# Changing a nanobody against an SMI1/KNR4 family protein

The target is an SMI1/KNR4 family protein from Eubacteriales: MKLILRLLSIDKIEDFEKIYRMVLPEKYKLFIIEFGGGYFGYANIYSLDNSSNYFIMKHKSFVPNVYLPIADNGCGDFYVLKCNGEYCSDKIYYYTHDSQEITETAYHDILEYLLDVGLKAL

The starting nanobody binder, numbered sequentially like the target: QVQLQESGGGLVQAGGSLRLSCAASGSISNLLAVDWDRQAPGKQRELVATILGLLLTAYADSVKGRFTISRDNAKNTVYLQMNSLKPEDTAVYYCNALERLSDDDPVRYWGQGTQVTVSS

Predicted structure:
Amino acid sequence: MKLILRLLSIDKIEDFEKIYRMVLPEKYKLFIIEFGGGYFGYANIYSLDNSSNYFIMKHKSFVPNVYLPIADNGCGDFYVLKCNGEYCSDKIYYYTHDSQEITETAYHDILEYLLDVGLKAL
Amino acid sequence: QVQLQESGGGLVQAGGSLRLSCAASGSISNLLAVDWDRQAPGKQRELVATILGLLLTAYADSVKGRFTISRDNAKNTVYLQMNSLKPEDTAVYYCNALERLSDDDPVRYWGQGTQVTVSS
Repeated sequence: MKLILRLLSIDKIEDFEKIYRMVLPEKYKLFIIEFGGGYFGYANIYSLDNSSNYFIMKHKSFVPNVYLPIADNGCGDFYVLKCNGEYCSDKIYYYTHDSQEITETAYHDILEYLLDVGLKAL
Repeated sequence: QVQLQESGGGLVQAGGSLRLSCAASGSISNLLAVDWDRQAPGKQRELVATILGLLLTAYADSVKGRFTISRDNAKNTVYLQMNSLKPEDTAVYYCNALERLSDDDPVRYWGQGTQVTVSS
């Protein structure tokens, strides 16, 4: 398990939300504050740091516009949030690149995803 | 090797409060995730609360708004503040923690439990 932590201040998270006109889930923002983006166990969580190779907006074009990719499986598939206007939901969806389909996951928020996929705790 | 010790259980009247503690010992540098589970007589063990790091928390629907999990890294101790207690909260409460000891899969450790009894 690898932990790559790139901490980001609250101010920079707020700037991101203003620049990109998004309201991100609270638990995702709390994760970024404490752990940063990058590898978290077996998960690769995208960062809000625009200098990062894992900057979340670098991956936006790989999925339909109403979705925001927040993680990947390392093989071309994405874990995504569904956004209604500015507001991105807590629920985690899965984008399969082979079939270009979005399916619902069992994860009601990023914490469940982090515990199951990242830490293999569930 | 991490060892977990619960404390703070006991007998309390409905509407009262208790604070459970889960102290970790041994050679740990990080408790990545800590859960409180409970098991009432004749029932399955159920997850009550989870904390990942210091800030990311989740609760069972049955305890939301009444219970608060928190963590003191300096003491390697996790707390469960239980307010507005009800007779249905009566159970043995277990803490369990996830620690990474090496590049192997994460290892989960369990405490021995502490009894909470809520009388009407």

All structures and binding effects here are computed, not measured.

## Leu56 to Asp

The starting binder is our first reference. Its Leu56, in CDR2, rests against target Lys27, Leu30, Phe31 and Leu111. What does Asp here do to affinity?

Prediction: It reduces it. No reliable pose emerges, probably because this largely hydrophobic site is a costly place to bury a carboxylate.

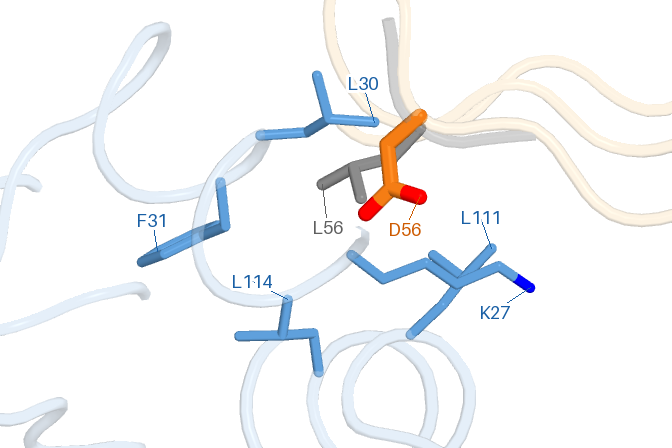
Leu56 to Asp on the reference pose, with the old side chain gray, the new one orange, and target residues including Leu30 and Phe31 blue. Here and below, any dashes link polar atoms that lie close in one sampled model; some don't hold up in repeat predictions, and the text doesn't count them.

## Leu32 to Tyr, Arg100 to Phe, Pro106 to Tyr

In CDR1, Leu32 contacts target Leu3 and Leu119. In CDR3, Arg100 has no steady partner, and Pro106 grazes target Met1 and Leu119. Should three aromatics bind worse than the reference?

Prediction: Yes, worse. The pose is uncertain. The rings may crowd the interface, but we cannot single one out.

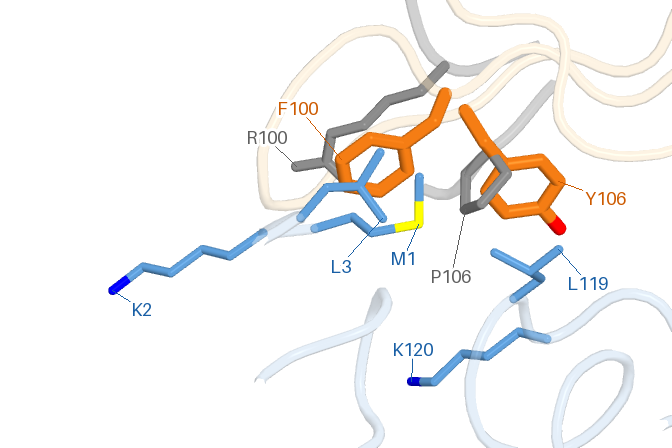
Pro106 to Tyr and Arg100 to Phe on the reference pose, near target Met1, Leu3 and Leu119.

## Leu55 to Arg, Ala58 to Asp, Pro106 to Gln

Leu55 touches target Leu30 and Glu34, hydrogen-bonding to the latter through its backbone. Ala58 brushes target Lys27 and Leu111, and Pro106 makes only glancing contacts. Are these changes likely to hurt the interaction?

Prediction: Yes, they likely hurt it. No dependable pose forms, perhaps because polar groups now face hydrophobic surface.

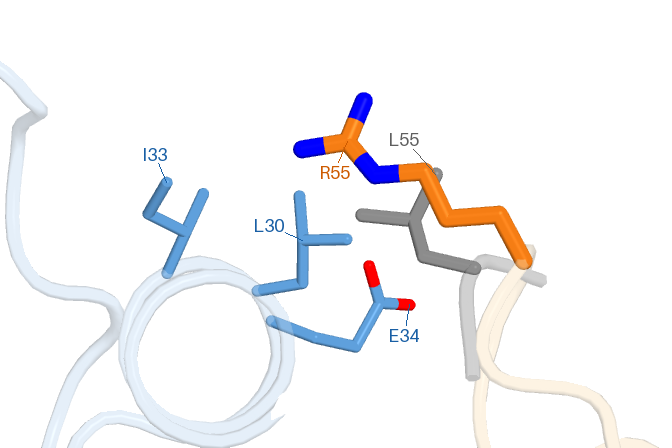
Leu55 to Arg, with target Leu30, Ile33 and Glu34.

## Leu54 to Arg

Leu54, in CDR2, lies against target Glu34 and hydrogen-bonds to it through its backbone. How does Arg affect affinity?

Prediction: It leaves it about the same, so the reference stands. Arg keeps the backbone bond and adds a salt bridge to target Glu34, whose benefit may be offset by shedding water.

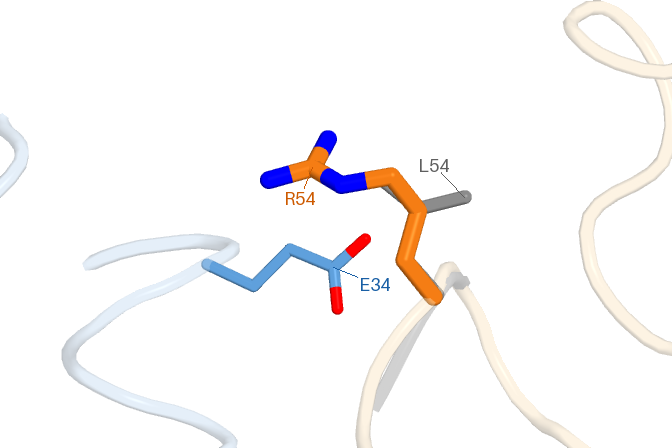
Leu54 to Arg beside target Glu34.

## Leu56 to Ile, Arg100 to Met

Leu56 sits among target Lys27, Leu30, Phe31 and Leu111, while Arg100 lacks a steady contact. Should this design bind worse?

Prediction: Yes, worse than the reference. The binder cannot be placed reliably. Ile branches closer to the backbone than Leu and may fit poorly, though Met100 could also contribute.

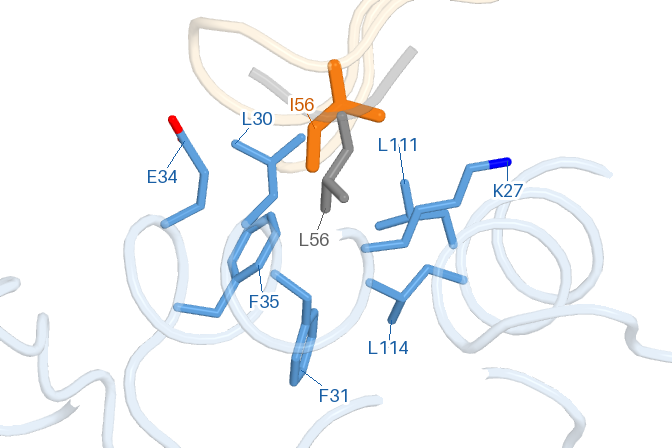
Leu56 to Ile, with target Lys27, Leu30, Phe31 and Leu111.

## Ala58 to Tyr, Arg100 to Lys

Ala58, in CDR2, only just reaches target Lys27 and Leu111, and Arg100 holds nothing steadily. Will this pair hurt the interaction?

Prediction: No, it should help greatly, and this design becomes the reference. Tyr58 lies against target Leu111, Glu112, Leu115 and Leu122. The pose shifts: framework Leu47 gains target Ala121 and Leu122, Leu52 gains target Phe31, and Leu32 loses target Leu3. Lys100 has no steady partner, so the ring covering hydrophobic surface is the likelier cause, though this design does not isolate it.

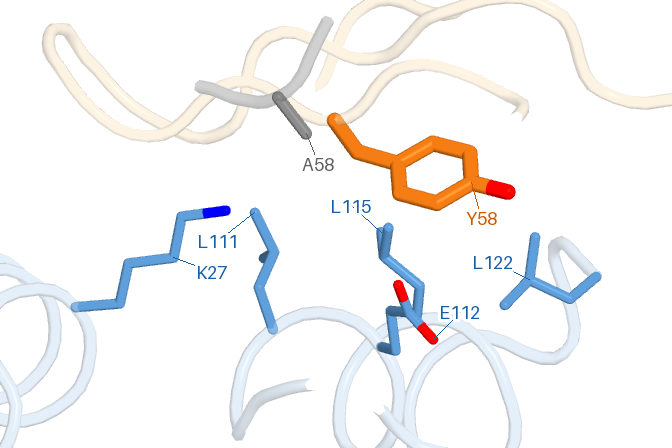
Ala58 to Tyr, with target Leu111, Glu112, Leu115 and Leu122.

## Ser102 to Asp, Arg108 to Met

In CDR3, Ser102 skims target Leu3, and Arg108 skims target Leu119 and Ala121. What happens to affinity?

Prediction: It falls. Neither new residue holds a contact, Leu47 loses target Ala121, and Leu101 loses target Phe40 and Gly41. The changes may act indirectly, through the loop's shape.

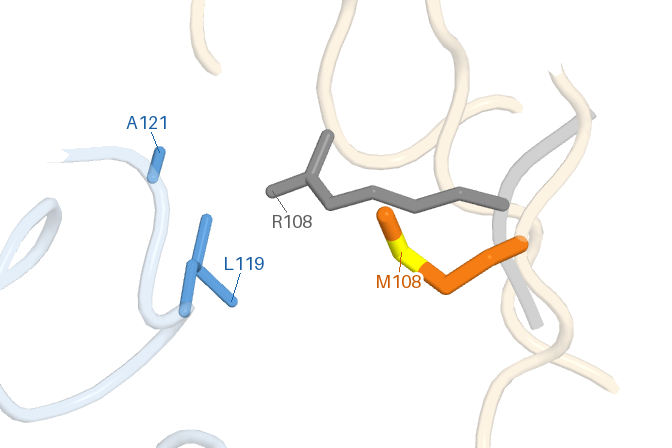
Arg108 to Met near target Leu119 and Ala121.

## Leu56 to Arg

Leu56 still nestles against target Lys27, Leu30, Phe31 and Leu111. Should Arg bind worse?

Prediction: Yes, far worse. No trustworthy pose remains. Both charges have now fared badly here, suggesting that the site needs a nonpolar side chain.

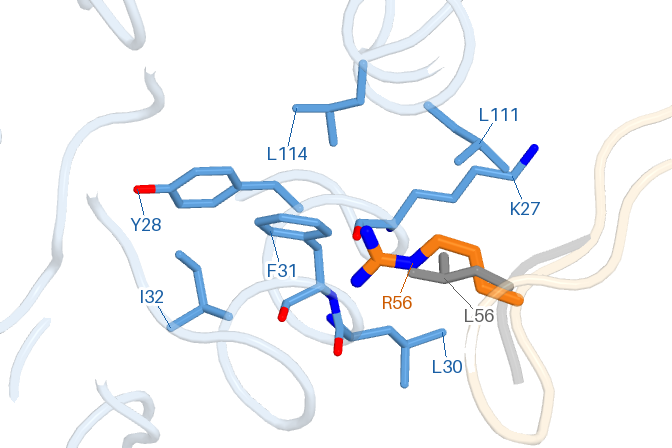
Leu56 to Arg on the reference pose, among target Lys27, Leu30, Phe31 and Leu111.

## Leu52 to Pro, Leu56 to Ala, Tyr58 to Phe

Leu52 contacts target Phe31, Phe35 and Phe40, Leu56 occupies the site around target Leu30, and Tyr58 covers the patch around target Leu115. Are these CDR2 changes likely to hurt?

Prediction: Yes, badly. The pose becomes unreliable. Ala may leave a cavity and Pro may distort the loop, so we learn little about Phe58 itself.

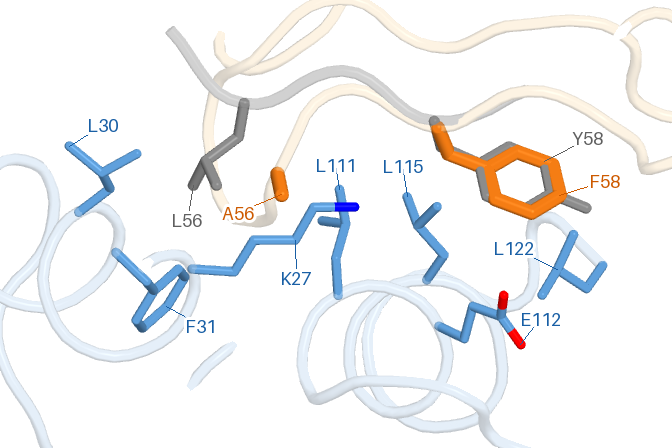
Leu56 to Ala and Tyr58 to Phe on the reference pose, with target Phe31, Leu111 and Leu115.

## Leu54 to Arg, alongside Tyr58 and Lys100

In the current reference, Leu54 makes just its backbone hydrogen bond to target Glu34. What does Arg do to affinity now?

Prediction: It raises it, and Arg54 joins the reference. The bond persists and Arg also packs against target Glu34, though without a salt bridge. This change was neutral earlier, so its value probably depends on the shifted pose.

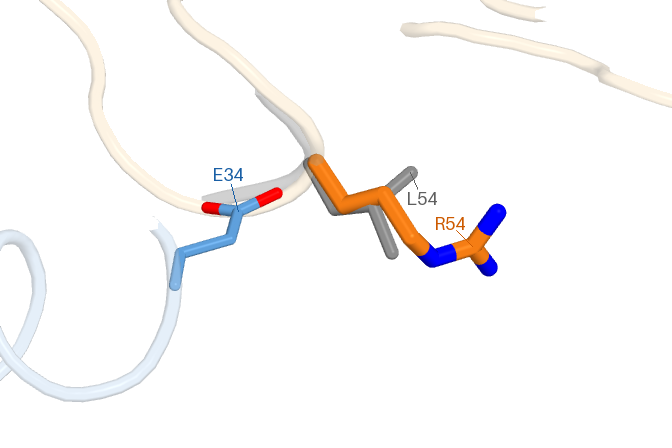
Leu54 to Arg next to target Glu34.

## Leu32 to Ile, Val34 to Ile, Pro106 to Val

Leu32 now touches target Phe35, Val34 has no steady partner, and Pro106 grazes target Tyr42. Should this design bind worse?

Prediction: No, it should bind better, and all three changes carry forward. Ile32 reaches target Leu3, Phe35 and Phe40, Val106 meets target Met1 and Leu3, and Ile34 stays unengaged. Lys100 and Asp103 hydrogen-bond to the backbone of target Leu3. A better grip on the target's N-terminus seems to outweigh contacts lost by Leu52 and Leu101, but the credit belongs to the set.

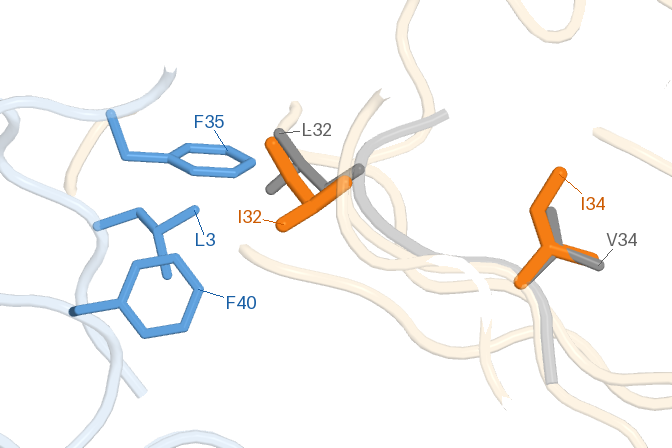
Leu32 to Ile and Val34 to Ile, with target Leu3, Phe35 and Phe40.

## Gly53 to Ser, Val106 to Thr, Arg108 to Tyr

Gly53 brushes target Glu34 and Phe35, Val106 rests on target Met1 and Leu3, and Arg108 skims target Leu119 and Ala121. Is the interaction likely to suffer?

Prediction: Yes, severely. The pose moves, with Ser53 against target Glu34, Thr106 hydrogen-bonded to the backbone of target Gly41, and Tyr108 on target Leu119. Ile32, Leu52 and Leu56 each lose a hydrophobic partner, which the new contacts apparently cannot repay.

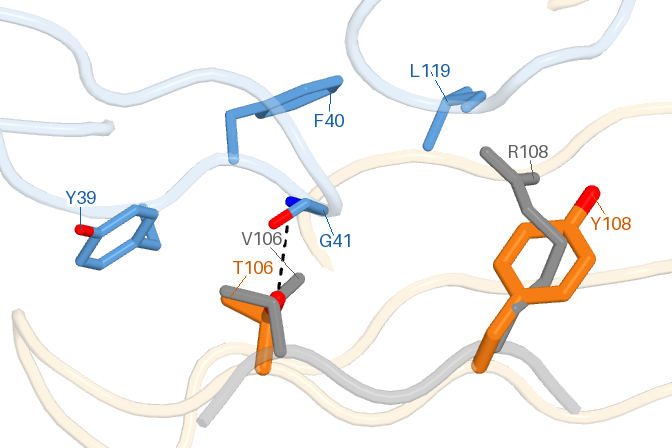
Val106 to Thr and Arg108 to Tyr, with the old binder laid onto the new pose, near target Gly41 and Leu119.

## Arg54 to Leu, Val106 to Pro

Arg54 packs against and backbone-bonds to target Glu34, while Val106 contacts target Met1 and Leu3. What does restoring the starting residues do to affinity?

Prediction: It reduces it sharply. Leu54 keeps only the backbone bond. Pro106 meets target Leu122 instead, and Leu47 and Tyr58 lose that residue. Weaker packing on both target Glu34 and the N-terminus plausibly contributes.

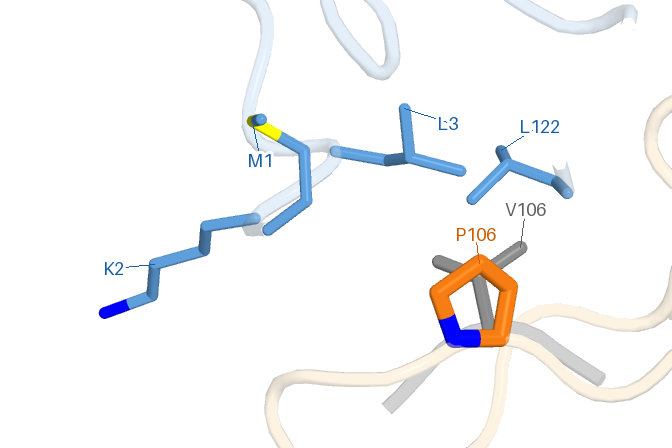
Val106 to Pro, with target Met1, Leu3 and Leu122.

## Leu52 to Met, Leu56 to Ala, Thr57 to Tyr

Leu52 lies on target Phe35, Phe40 and Leu111, Leu56 fills its site by target Leu30 and Phe31, and Thr57 grazes target Leu111. Should this design bind worse?

Prediction: Yes, far worse, with no credible pose. Shrinking Leu56 is again a suspect, though it does not change alone.

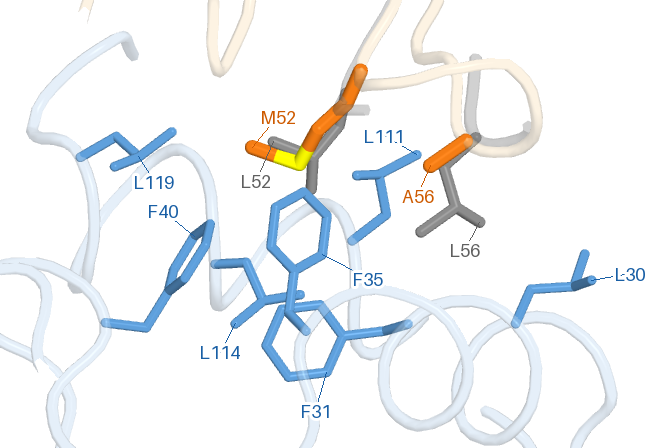
Leu52 to Met and Leu56 to Ala on the reference pose, with target Phe31, Phe35, Phe40 and Leu111.

## Tyr58 to Ala

Tyr58 spans target Leu111, Glu112, Leu115 and Leu122. Is Ala likely to hurt the interaction?

Prediction: Yes, it likely does. Ala retains only target Leu111, and Leu47 loses target Ala121. This single change supports the idea that the ring's broad coverage matters.

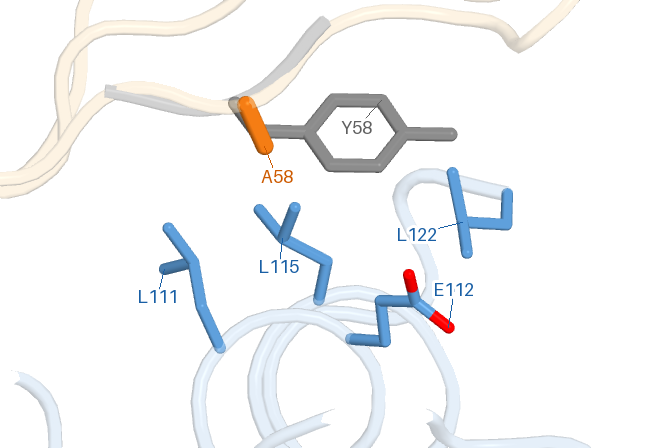
Tyr58 to Ala, with target Leu111, Glu112, Leu115 and Leu122.

## Thr50 to Met, Tyr58 to Glu, Asp103 to Ile

Thr50 touches target Leu115, and Tyr58 covers the surrounding patch. Asp103 contacts target Ile4 and forms a backbone-to-backbone hydrogen bond with target Leu3. How does affinity respond?

Prediction: It drops steeply. Met50 keeps target Leu115. Glu58 forms a salt bridge with target Lys27 but sits near the target's acidic Asp109 and Glu112, while Ile103 loses the backbone bond. Repulsion and lost contacts probably outweigh the bridge.

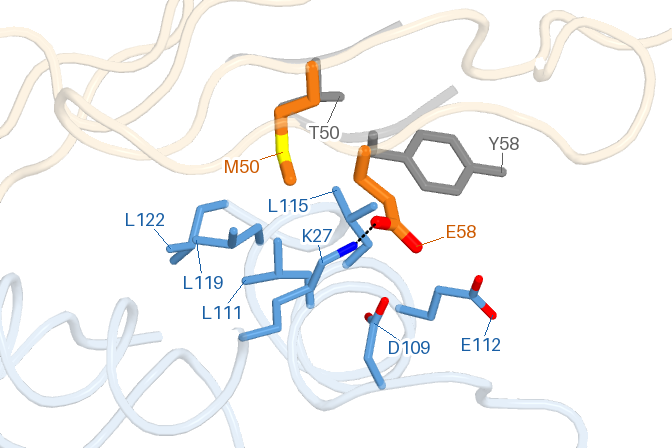
Tyr58 to Glu and Thr50 to Met, with target Lys27, Asp109, Glu112 and Leu115.

## Ile32 to Lys, Arg54 to Asn

Ile32 sits against target Leu3, Phe35 and Phe40, and Arg54 engages target Glu34. Should this pair bind worse than the reference?

Prediction: Yes, far worse. The pose is unresolved. Lys may bring charge into a hydrophobic cluster, and Asn may be too short to pack as Arg does.

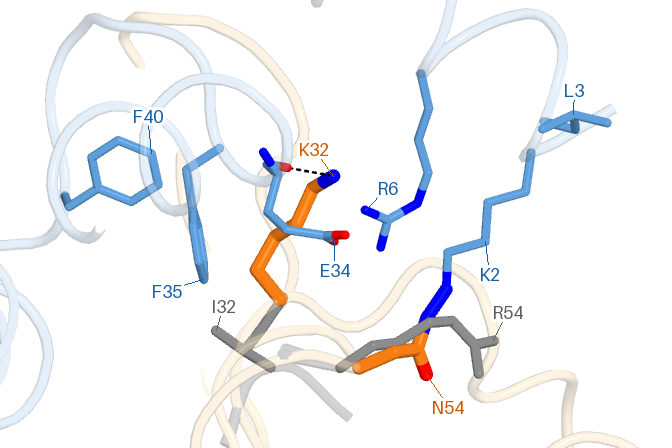
Ile32 to Lys and Arg54 to Asn, with target Leu3, Glu34, Phe35 and Phe40.

## What this target wants

The best design carries Ile32, Ile34, Arg54, Tyr58, Lys100 and Val106. It has a confidently modelled interface and is predicted to bind far better than the start.

Its sequence is: QVQLQESGGGLVQAGGSLRLSCAASGSISNLIAIDWDRQAPGKQRELVATILGRLLTYYADSVKGRFTISRDNAKNTVYLQMNSLKPEDTAVYYCNALEKLSDDDVVRYWGQGTQVTVSS

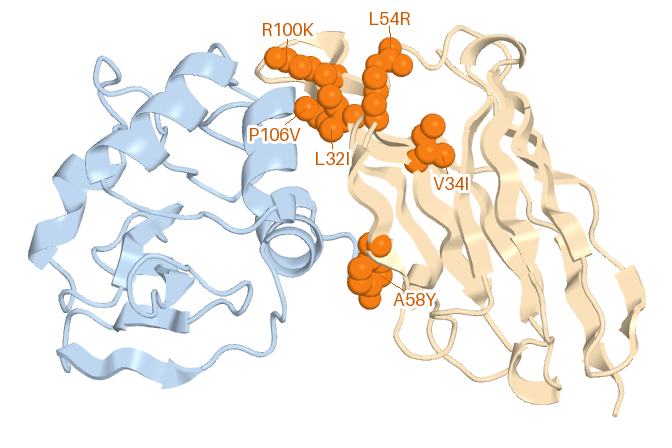
The final complex, with the target pale blue, the binder pale orange and the changed side chains as orange spheres.

The predictions favor hydrophobic coverage of the target's helices. The binder's CDR2 needs Leu56 against target Leu30, Phe31 and Leu111, and a large ring, Tyr58, across target Leu111, Leu115 and Leu122. Leu47, Thr50, Leu52 and Leu98 extend this surface, although none is tested alone. At the acidic target Glu34, Arg54 is favored once Tyr58 and Lys100 are present.

They also favor holding the target's N-terminus, with aliphatic Ile32 and Val106 against target Leu3, and Lys100 and Asp103 bonding to its backbone. That evidence comes from grouped changes.

Above all, the predictions argue against replacing Leu56, especially with a charge, and against shrinking Tyr58. Less directly, they discourage an acid at binder position 58, charged or bulky residues at 32, and trading hydrophobic packing for a salt bridge.